Target, an MGMT family protein from Bacillota: MTSFQKIVYEATKRIPFGKVATYQDIATMIGMPKAVRAVGNALHNNPEMITIPCHRIVNSRGGLARNFGFNGLNGQKALLENEGIVVKDYRVNLSVYRALTL

Starting nanobody: EVQLVESGGGLVQPGGSLRLSCAASGRTSSALYMGWFRQAPGKGRELVASIGRSGTDTYYPDSVEGRFTISRDNAKRMVYLQMNSLRAEDTAVYYCAALGILTSGLPELYWGQGTQVTVSS

Backbone model:
């Protein structure tokens, strides 16, 4: 696991239960606000398949990931709904669920 | 505490077919999804198929869609991967996996030991 992946995973662990963050939020949090695509790649290429709450990360419109590791959109939806997050049309309402402080 | 044991791997020619089986035991009721990952030498693990508890919520990446079919038999605690039209690039160790939820509420993956699939002429 690379140093960059480790930093991304540690930032991801800070997202609270029942809240979400965007890929941009993670990139900003790690001090690399222009690295949004790299953040996404690090989360989707988890070689150790470690337990991190990557399901809590959504795009800038609140959209879920089509290629989410288990069962794509439906897998991510199920994990979010297990936390009490309302998912509609594979999207979450960022004004309600976005973590304000990480 | 989900135990997974794969079987059905082997040597097959390009264009051939192979059926993998995964026997699940332990606390299988906690698993949201079951699936198959593969790992070629020097590469990371990649998902090739997954299936929800109902048996109808399936997912395949583009690289295998139309060639691989996942199914499950909940009464027997079995998950199957039918692999058709096999190519050399499908050569890998294939792992059965389960996505469960820990008592903390976090997701966790459980893994089998793997079964080798080799596609060569």
């Amino acid at each position: 696991m690379t140093s960059f992946q480790k930093i991304v995973y540690e930032a991801t662990k800070r997202i609270p239960f029942g809240k979400v963050a965007t890929y941009q939020d993670i990139a900003t949090m790690i001090g690399m606000p222009k690295a949004v695509r790299a953040v996404g790649n690090a989360l989707h290429n988890n070689p150790e398949m470690i337990t991190i709450p990557c399901h809590r990360i959504v795009n800038s419109r609140g959209g879920l990931a089509r290629n989410f590791g288990f069962n794509g959109l439906n897998g991510q939806k199920a994990l979010l709904e297990n936390e009490g997050i309302v998912v509609k049309d594979y999207r979450v309402n960022l004004s309600v669920y976005r973590a304000l402080t990480l | 505490e989900v135990q997974l044991v794969e079987s059905g791997g082997g040597l097959v020619q390009p264009g051939g077919s192979l059926r993998l089986s995964c026997a699940a035991s332990g606390r299988t009721s906690s698993a949201l999804y079951m699936g198959w990952f593969r790992q070629a030498p020097g590469k990371g693990r990649e998902l090739v198929a997954s299936i929800g508890r109902s048996g109808t919520d399936t997912y395949y990446p583009d690289s295998v869609e139309g060639r691989f079919t996942i199914s499950r038999d909940n009464a027997k605690r079995m998950v199957y991967l039918q692999m058709n039209s096999l190519r050399a690039e499908d050569t890998a160790v294939y792992y059965c996996a389960a996505l469960g939820i820990l008592t903390s509420g976090l997701p966790e993956l459980y893994w089998g030991q793997g079964t080798q699939v080799t596609v060569s002429s």

The site comprised the target's helical residues N74, G75, A78, L79, N82 and E83, and its loop residues F17, M49, I50, R66, N67, G69 to G72 and G84. At the start, binder Y33, F37, S50, A97, L99 and L109 surrounded target F70, while binder S50 and D57 in CDR2 hydrogen-bonded to target N71. Numbering is sequential along each chain, without an antibody scheme. All structures and effects on binding were computed, and none was measured. Each variant was built on and compared with the best design so far, called the parent sequence.

The CDR3 mutations L102R, S104R, L106P and P107V were together predicted to be beneficial. The pose shifted. Binder L106 and P107 had rested against target T51 and H55; now P106 had no steady contact, and V107 lay against target I50 and L79. The backbones of binder R102 and G105 formed hydrogen bonds to target N82, and binder Y33 and I101 reached target A78, although Y33 lost its bond to the target N74 backbone. The new anchoring at N82 may have outweighed the losses, but no single mutation could be credited. This variant became the parent sequence.

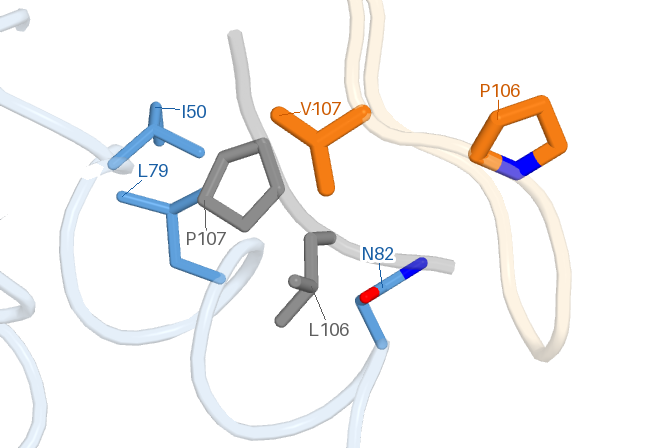
P107V and L106P near target I50, L79 and N82, with the old binder laid onto the new pose, old side chains gray, new ones orange and target residues blue. Throughout, dashed lines are the polar contacts of just the one model drawn; the text goes by what most predictions agree on, which may be fewer bonds.

With Y33F in CDR1 and I101L in CDR3, predicted affinity decreased. No reliable complex was obtained, and the pair was dropped. Binder Y33 had lain against target F70, N71 and A78, and binder I101 against target A78, L79 and N82. Removing a hydroxyl and moving a side-chain branch are modest changes, and the old contacts did not explain the result.

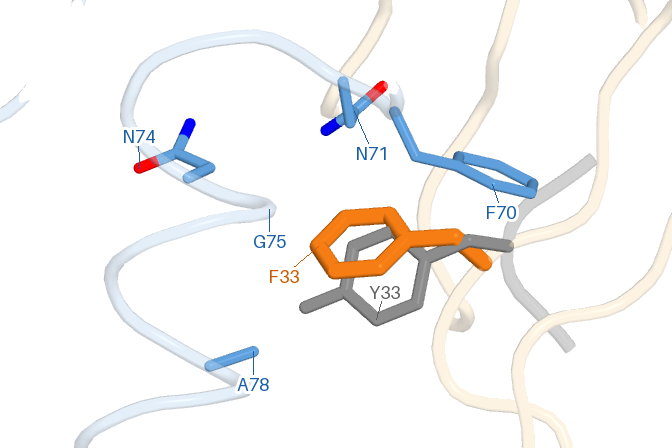
Y33F beside target F70, N71, N74, G75 and A78.

M34Y with R102S was predicted to be strongly deleterious, and the binder could not be placed with confidence. Binder M34 had only grazed target F70, but this position usually points into the nanobody core, where tyrosine may not have fitted. Serine could also have altered the loop where the binder R102 backbone bonded to target N82. Neither was kept.

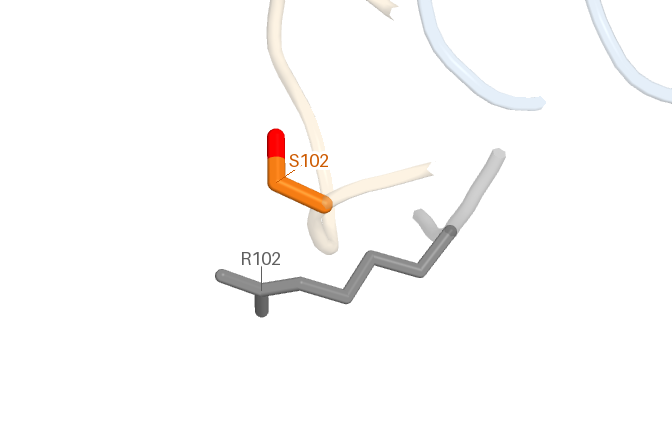
R102S laid onto the parent's pose, with no target residue close enough to be drawn.

The combination S50L, D57T, A98W and T103N sharply decreased predicted affinity and left the pose uncertain. Binder S50 had hydrogen-bonded to target N71, including its backbone, and binder D57 had bonded to the same residue. Leucine has no polar side-chain group and threonine lacks the carboxylate, so this network probably suffered. Binder A98 and T103 had been marginal contacts, though a bulky tryptophan could have done separate harm. The parent sequence was retained.

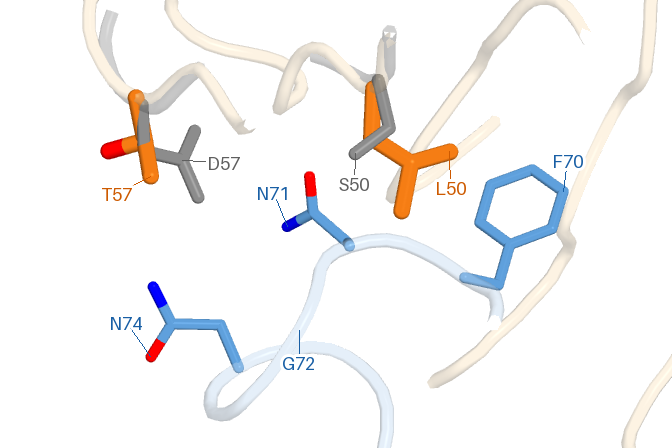
S50L and D57T laid onto the parent's pose, near target F70, N71, G72 and N74.

For S50G, I51Y, D57E and L99K, the prediction was strongly deleterious, with no dependable binding mode. Glycine removed the hydroxyl facing target N71, glutamate lengthened the acidic side chain beside it, and tyrosine added bulk where binder I51 had only brushed that residue. Lysine introduced a charge where binder L99 had met hydrophobic target M49 and F70. Any of these could have contributed, and all were discarded.

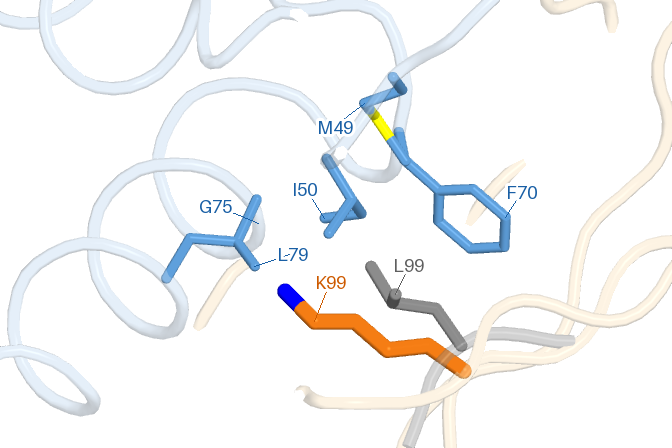
L99K laid onto the parent's pose, near target M49, I50, F70, G75 and L79.

Predicted affinity fell steeply with D57Y, A97L, T103V and L109G. The variant gave no trustworthy pose and was set aside. It replaced the binder aspartate bonded to target N71 and enlarged binder A97, which sat directly against target F70, perhaps crowding the space for that ring. Binder T103 and L109 had touched the target only lightly.

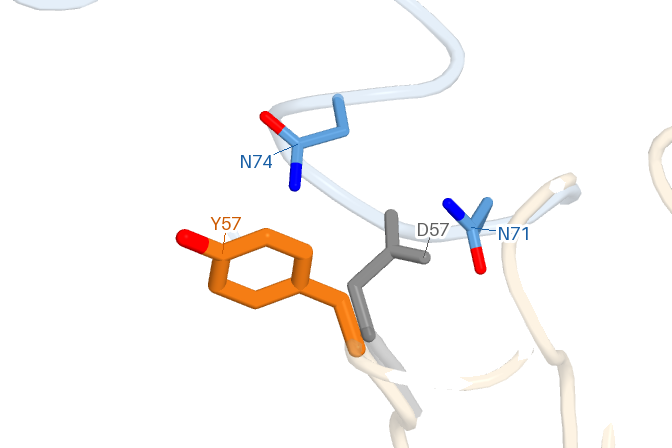
D57Y laid onto the parent's pose, near target N71 and N74.

L99N and G105Q together were predicted to be highly deleterious. The complex was poorly defined, and the parent sequence stood. Asparagine put a polar amide in place of the leucine against target M49 and F70, plausibly weakening that hydrophobic patch. Binder G105 had bonded to target N82 through its backbone, which glutamine could in principle also do, but the two effects were not separated.

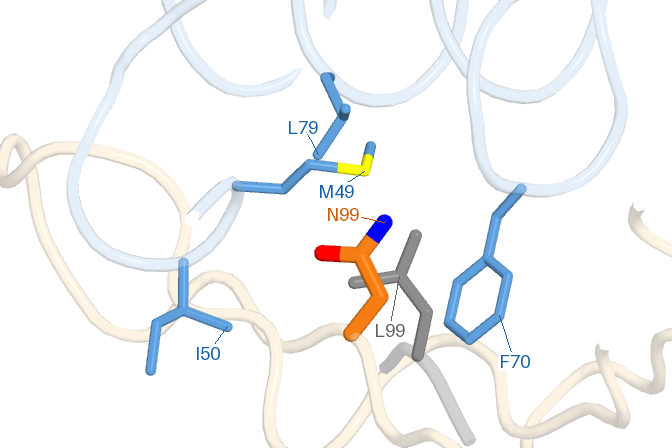
L99N beside target M49, I50, F70 and L79.

V107A alone was predicted to be neutral. Valine had been seated against target I50 and L79, whereas alanine only skimmed them and N82. Binder I101 lost contact with target A78 and L79, and binder R102 lost its bond to target N82. Meanwhile binder Y33 gained target N74 and G75, and binder Y59 gained target G72. These changes apparently balanced, and the parent sequence was unchanged.

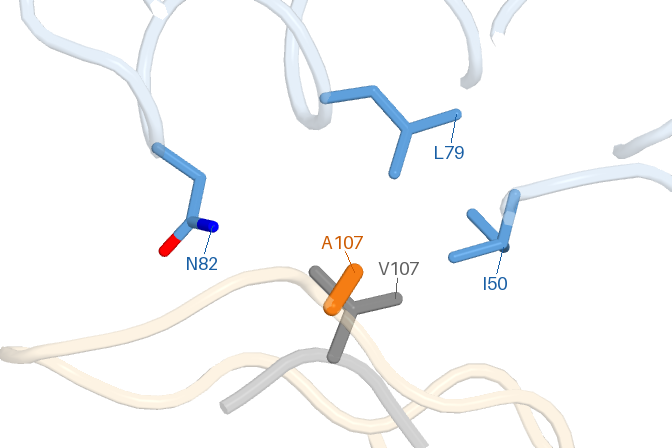
V107A beside target I50, L79 and N82.

Combining Y33F, I101L, G105I and V107A increased predicted affinity. Binder F33 kept the tyrosine's contacts with target F70, N71 and A78 and extended to N74 and G75. Binder L101 held target A78 and N82, I105 preserved the backbone bond to N82, and A107 again made only light contact. Elsewhere, binder Y59, L99 and P106 gained target G72, L79 and F17, respectively. Y33F with I101L had been unfavorable and V107A neutral, so the benefit seemed to depend on G105I or on the combination. All four entered the parent sequence.

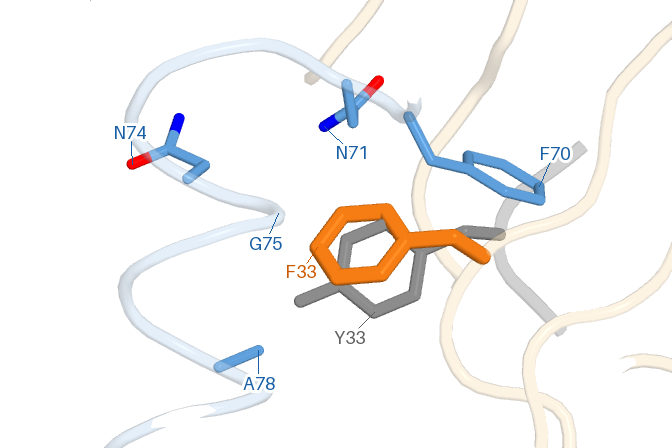
Y33F against target F70, N71, N74, G75 and A78.

F33L, L101V, R104S and I105G caused a large decrease in predicted affinity, and no convincing pose emerged. Leucine removed the aromatic ring spanning target F70 to A78, and valine shortened the side chain on target A78 and N82. Binder R104 and I105 had both bonded to N82 through their backbones, and smaller residues may have loosened that stretch. The set was rejected.

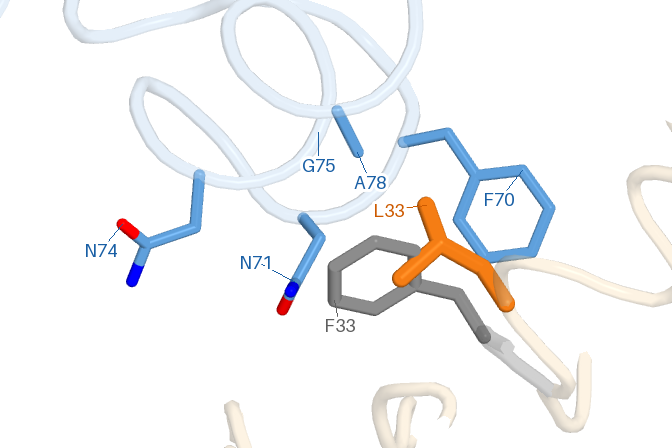
F33L beside target F70, N71, N74, G75 and A78.

The single mutation L99P was predicted to be strongly deleterious. Binder L99 had bridged target F70 and L79; with proline, the complex could not be modelled reliably. Proline has less reach, lacks a backbone NH and constrains the chain, so it may have both removed packing and distorted CDR3. Leucine stayed.

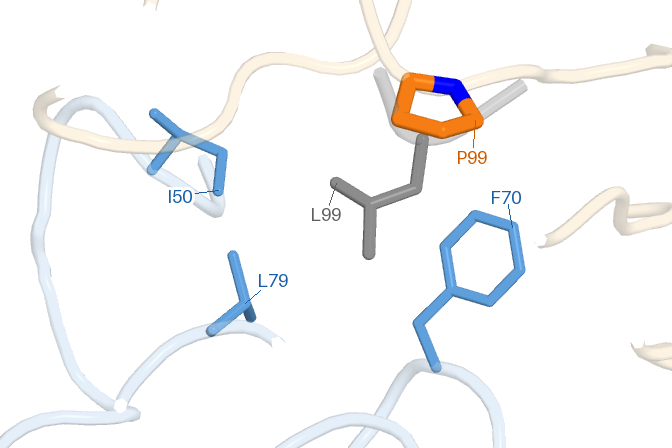
L99P laid onto the parent's pose, near target I50, F70 and L79.

Predicted affinity decreased with R102T. The backbone of binder R102 had hydrogen-bonded to target N82, whereas threonine made only a glancing contact. Since the bond came from the main chain, the side chain probably acted indirectly, through loop shape. Arginine was kept.

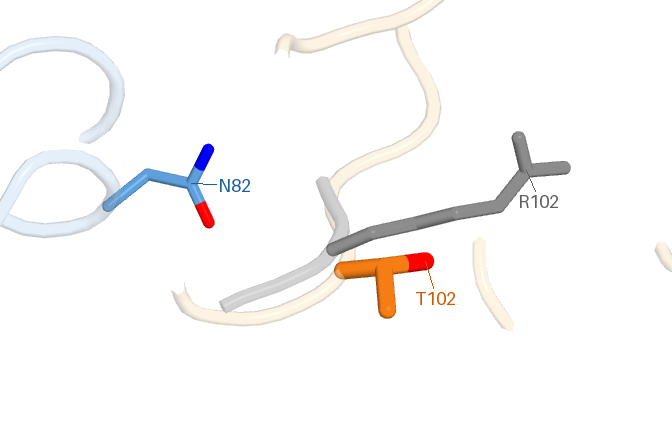
R102T beside target N82.

Y59S in CDR2 was predicted to be deleterious. The tyrosine ring had covered target N71 and G72, but serine scarcely reached N71. A flat ring suits the exposed backbone around a glycine, and losing that cover likely explained the decrease. The mutation was not carried forward.

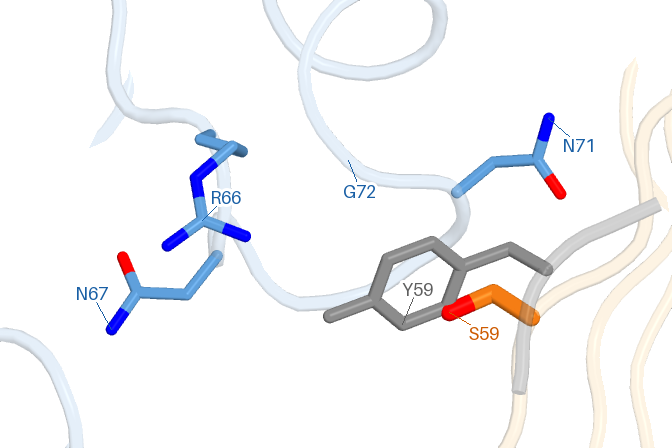
Y59S beside target R66, N67, N71 and G72.

I51V with G100V was predicted to be beneficial. Binder position 51 only brushed target N71 with either side chain, and position 100 had no steady target contact before or after. The contacts therefore offered no explanation, although valine might have stiffened CDR3 relative to glycine. Both mutations joined the parent sequence.

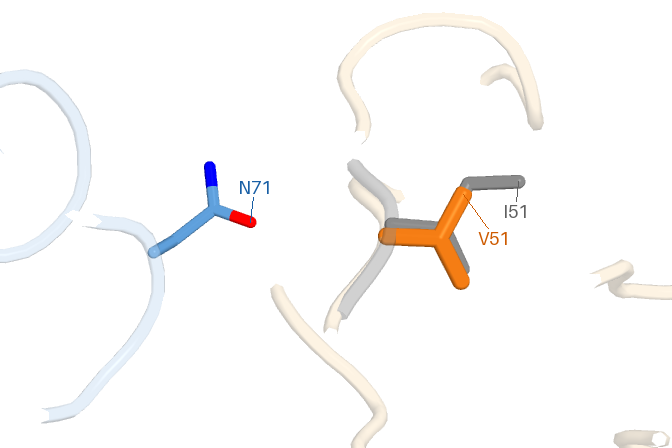
I51V beside target N71.

L32E in CDR1 increased predicted affinity. Leucine had faintly touched target A78, and glutamate had no steady partner. However, the binder V51 backbone gained a hydrogen bond to target N71, and binder Y59 reached target N67. The benefit thus appeared indirect, perhaps from a small reseating of CDR2. This variant became the parent sequence.

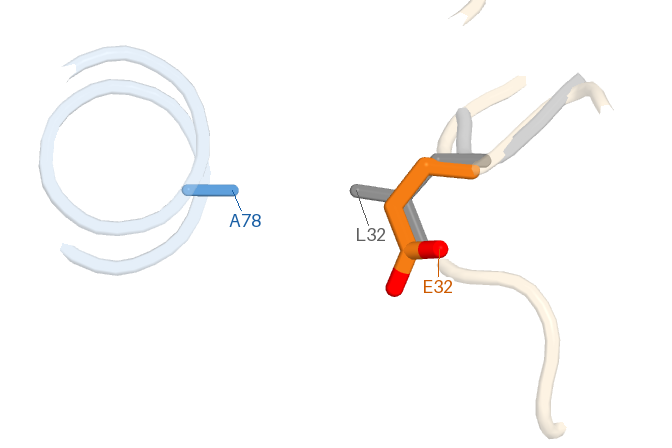
L32E near target A78.

With L101V, the predicted effect was deleterious. Leucine had contacted both target A78 and N82, while the shorter valine kept only N82. Binder T103 also lost its backbone bond to N82, and binder L47 and Y59 lost target G69 and N67. The shorter reach seemed to unsettle the wider interface, and leucine was retained.

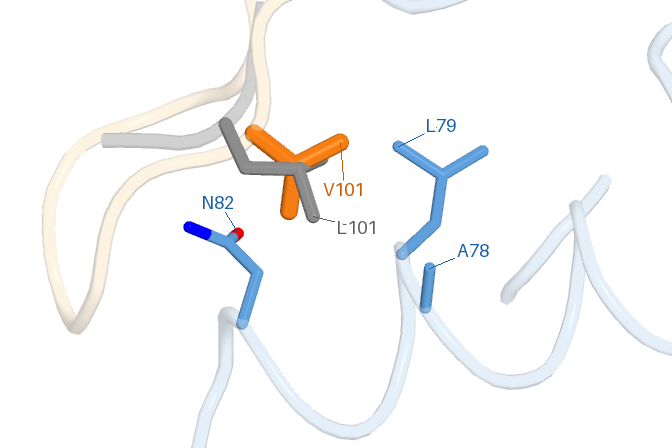
L101V beside target A78, L79 and N82.

The best design was the L32E variant, with a confidently modelled interface and a far better predicted affinity than the start. It carried L32E, Y33F, I51V, G100V, I101L, L102R, S104R, G105I, L106P and P107A.

Final sequence: EVQLVESGGGLVQPGGSLRLSCAASGRTSSAEFMGWFRQAPGKGRELVASVGRSGTDTYYPDSVEGRFTISRDNAKRMVYLQMNSLRAEDTAVYYCAALVLRTRIPAELYWGQGTQVTVSS

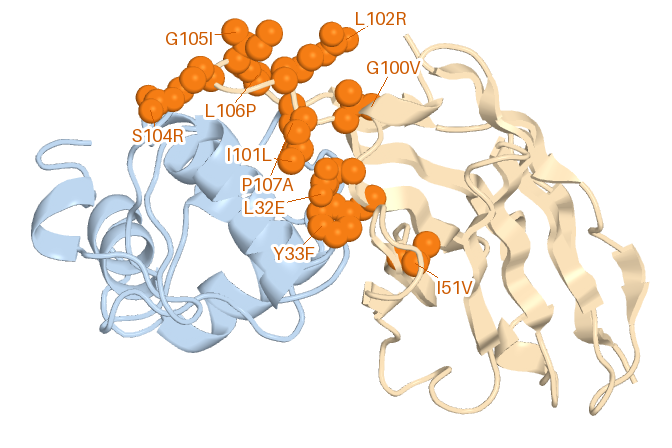
The whole final complex, with the target pale blue, the binder pale orange and side chains that differ from the start as orange spheres.

Overall, the predictions favored a hydrophobic enclosure for target F70, built from binder F33, F37, L47, L99 and L109 with a small A97. Around target N71, they favored small hydrogen-bonding S50, acidic D57 and aromatic Y59. At the target helix, they favored leucine at binder 101, reaching both A78 and N82, and a CDR3 whose backbone from 102 to 105 bonded to N82, with P106 against target F17. Binder 107 tolerated a small side chain, and the best design also had E32, V51 and V100, which seemed to act indirectly.

The clearest things to avoid were proline at binder 99, threonine at 102, serine at 59 and valine at 101, each predicted to be deleterious alone. Polar residues at 99, replacements of S50 or D57, and extra bulk at 34, 97 or 98 appeared only in unfavorable combinations, so the case against each was less certain.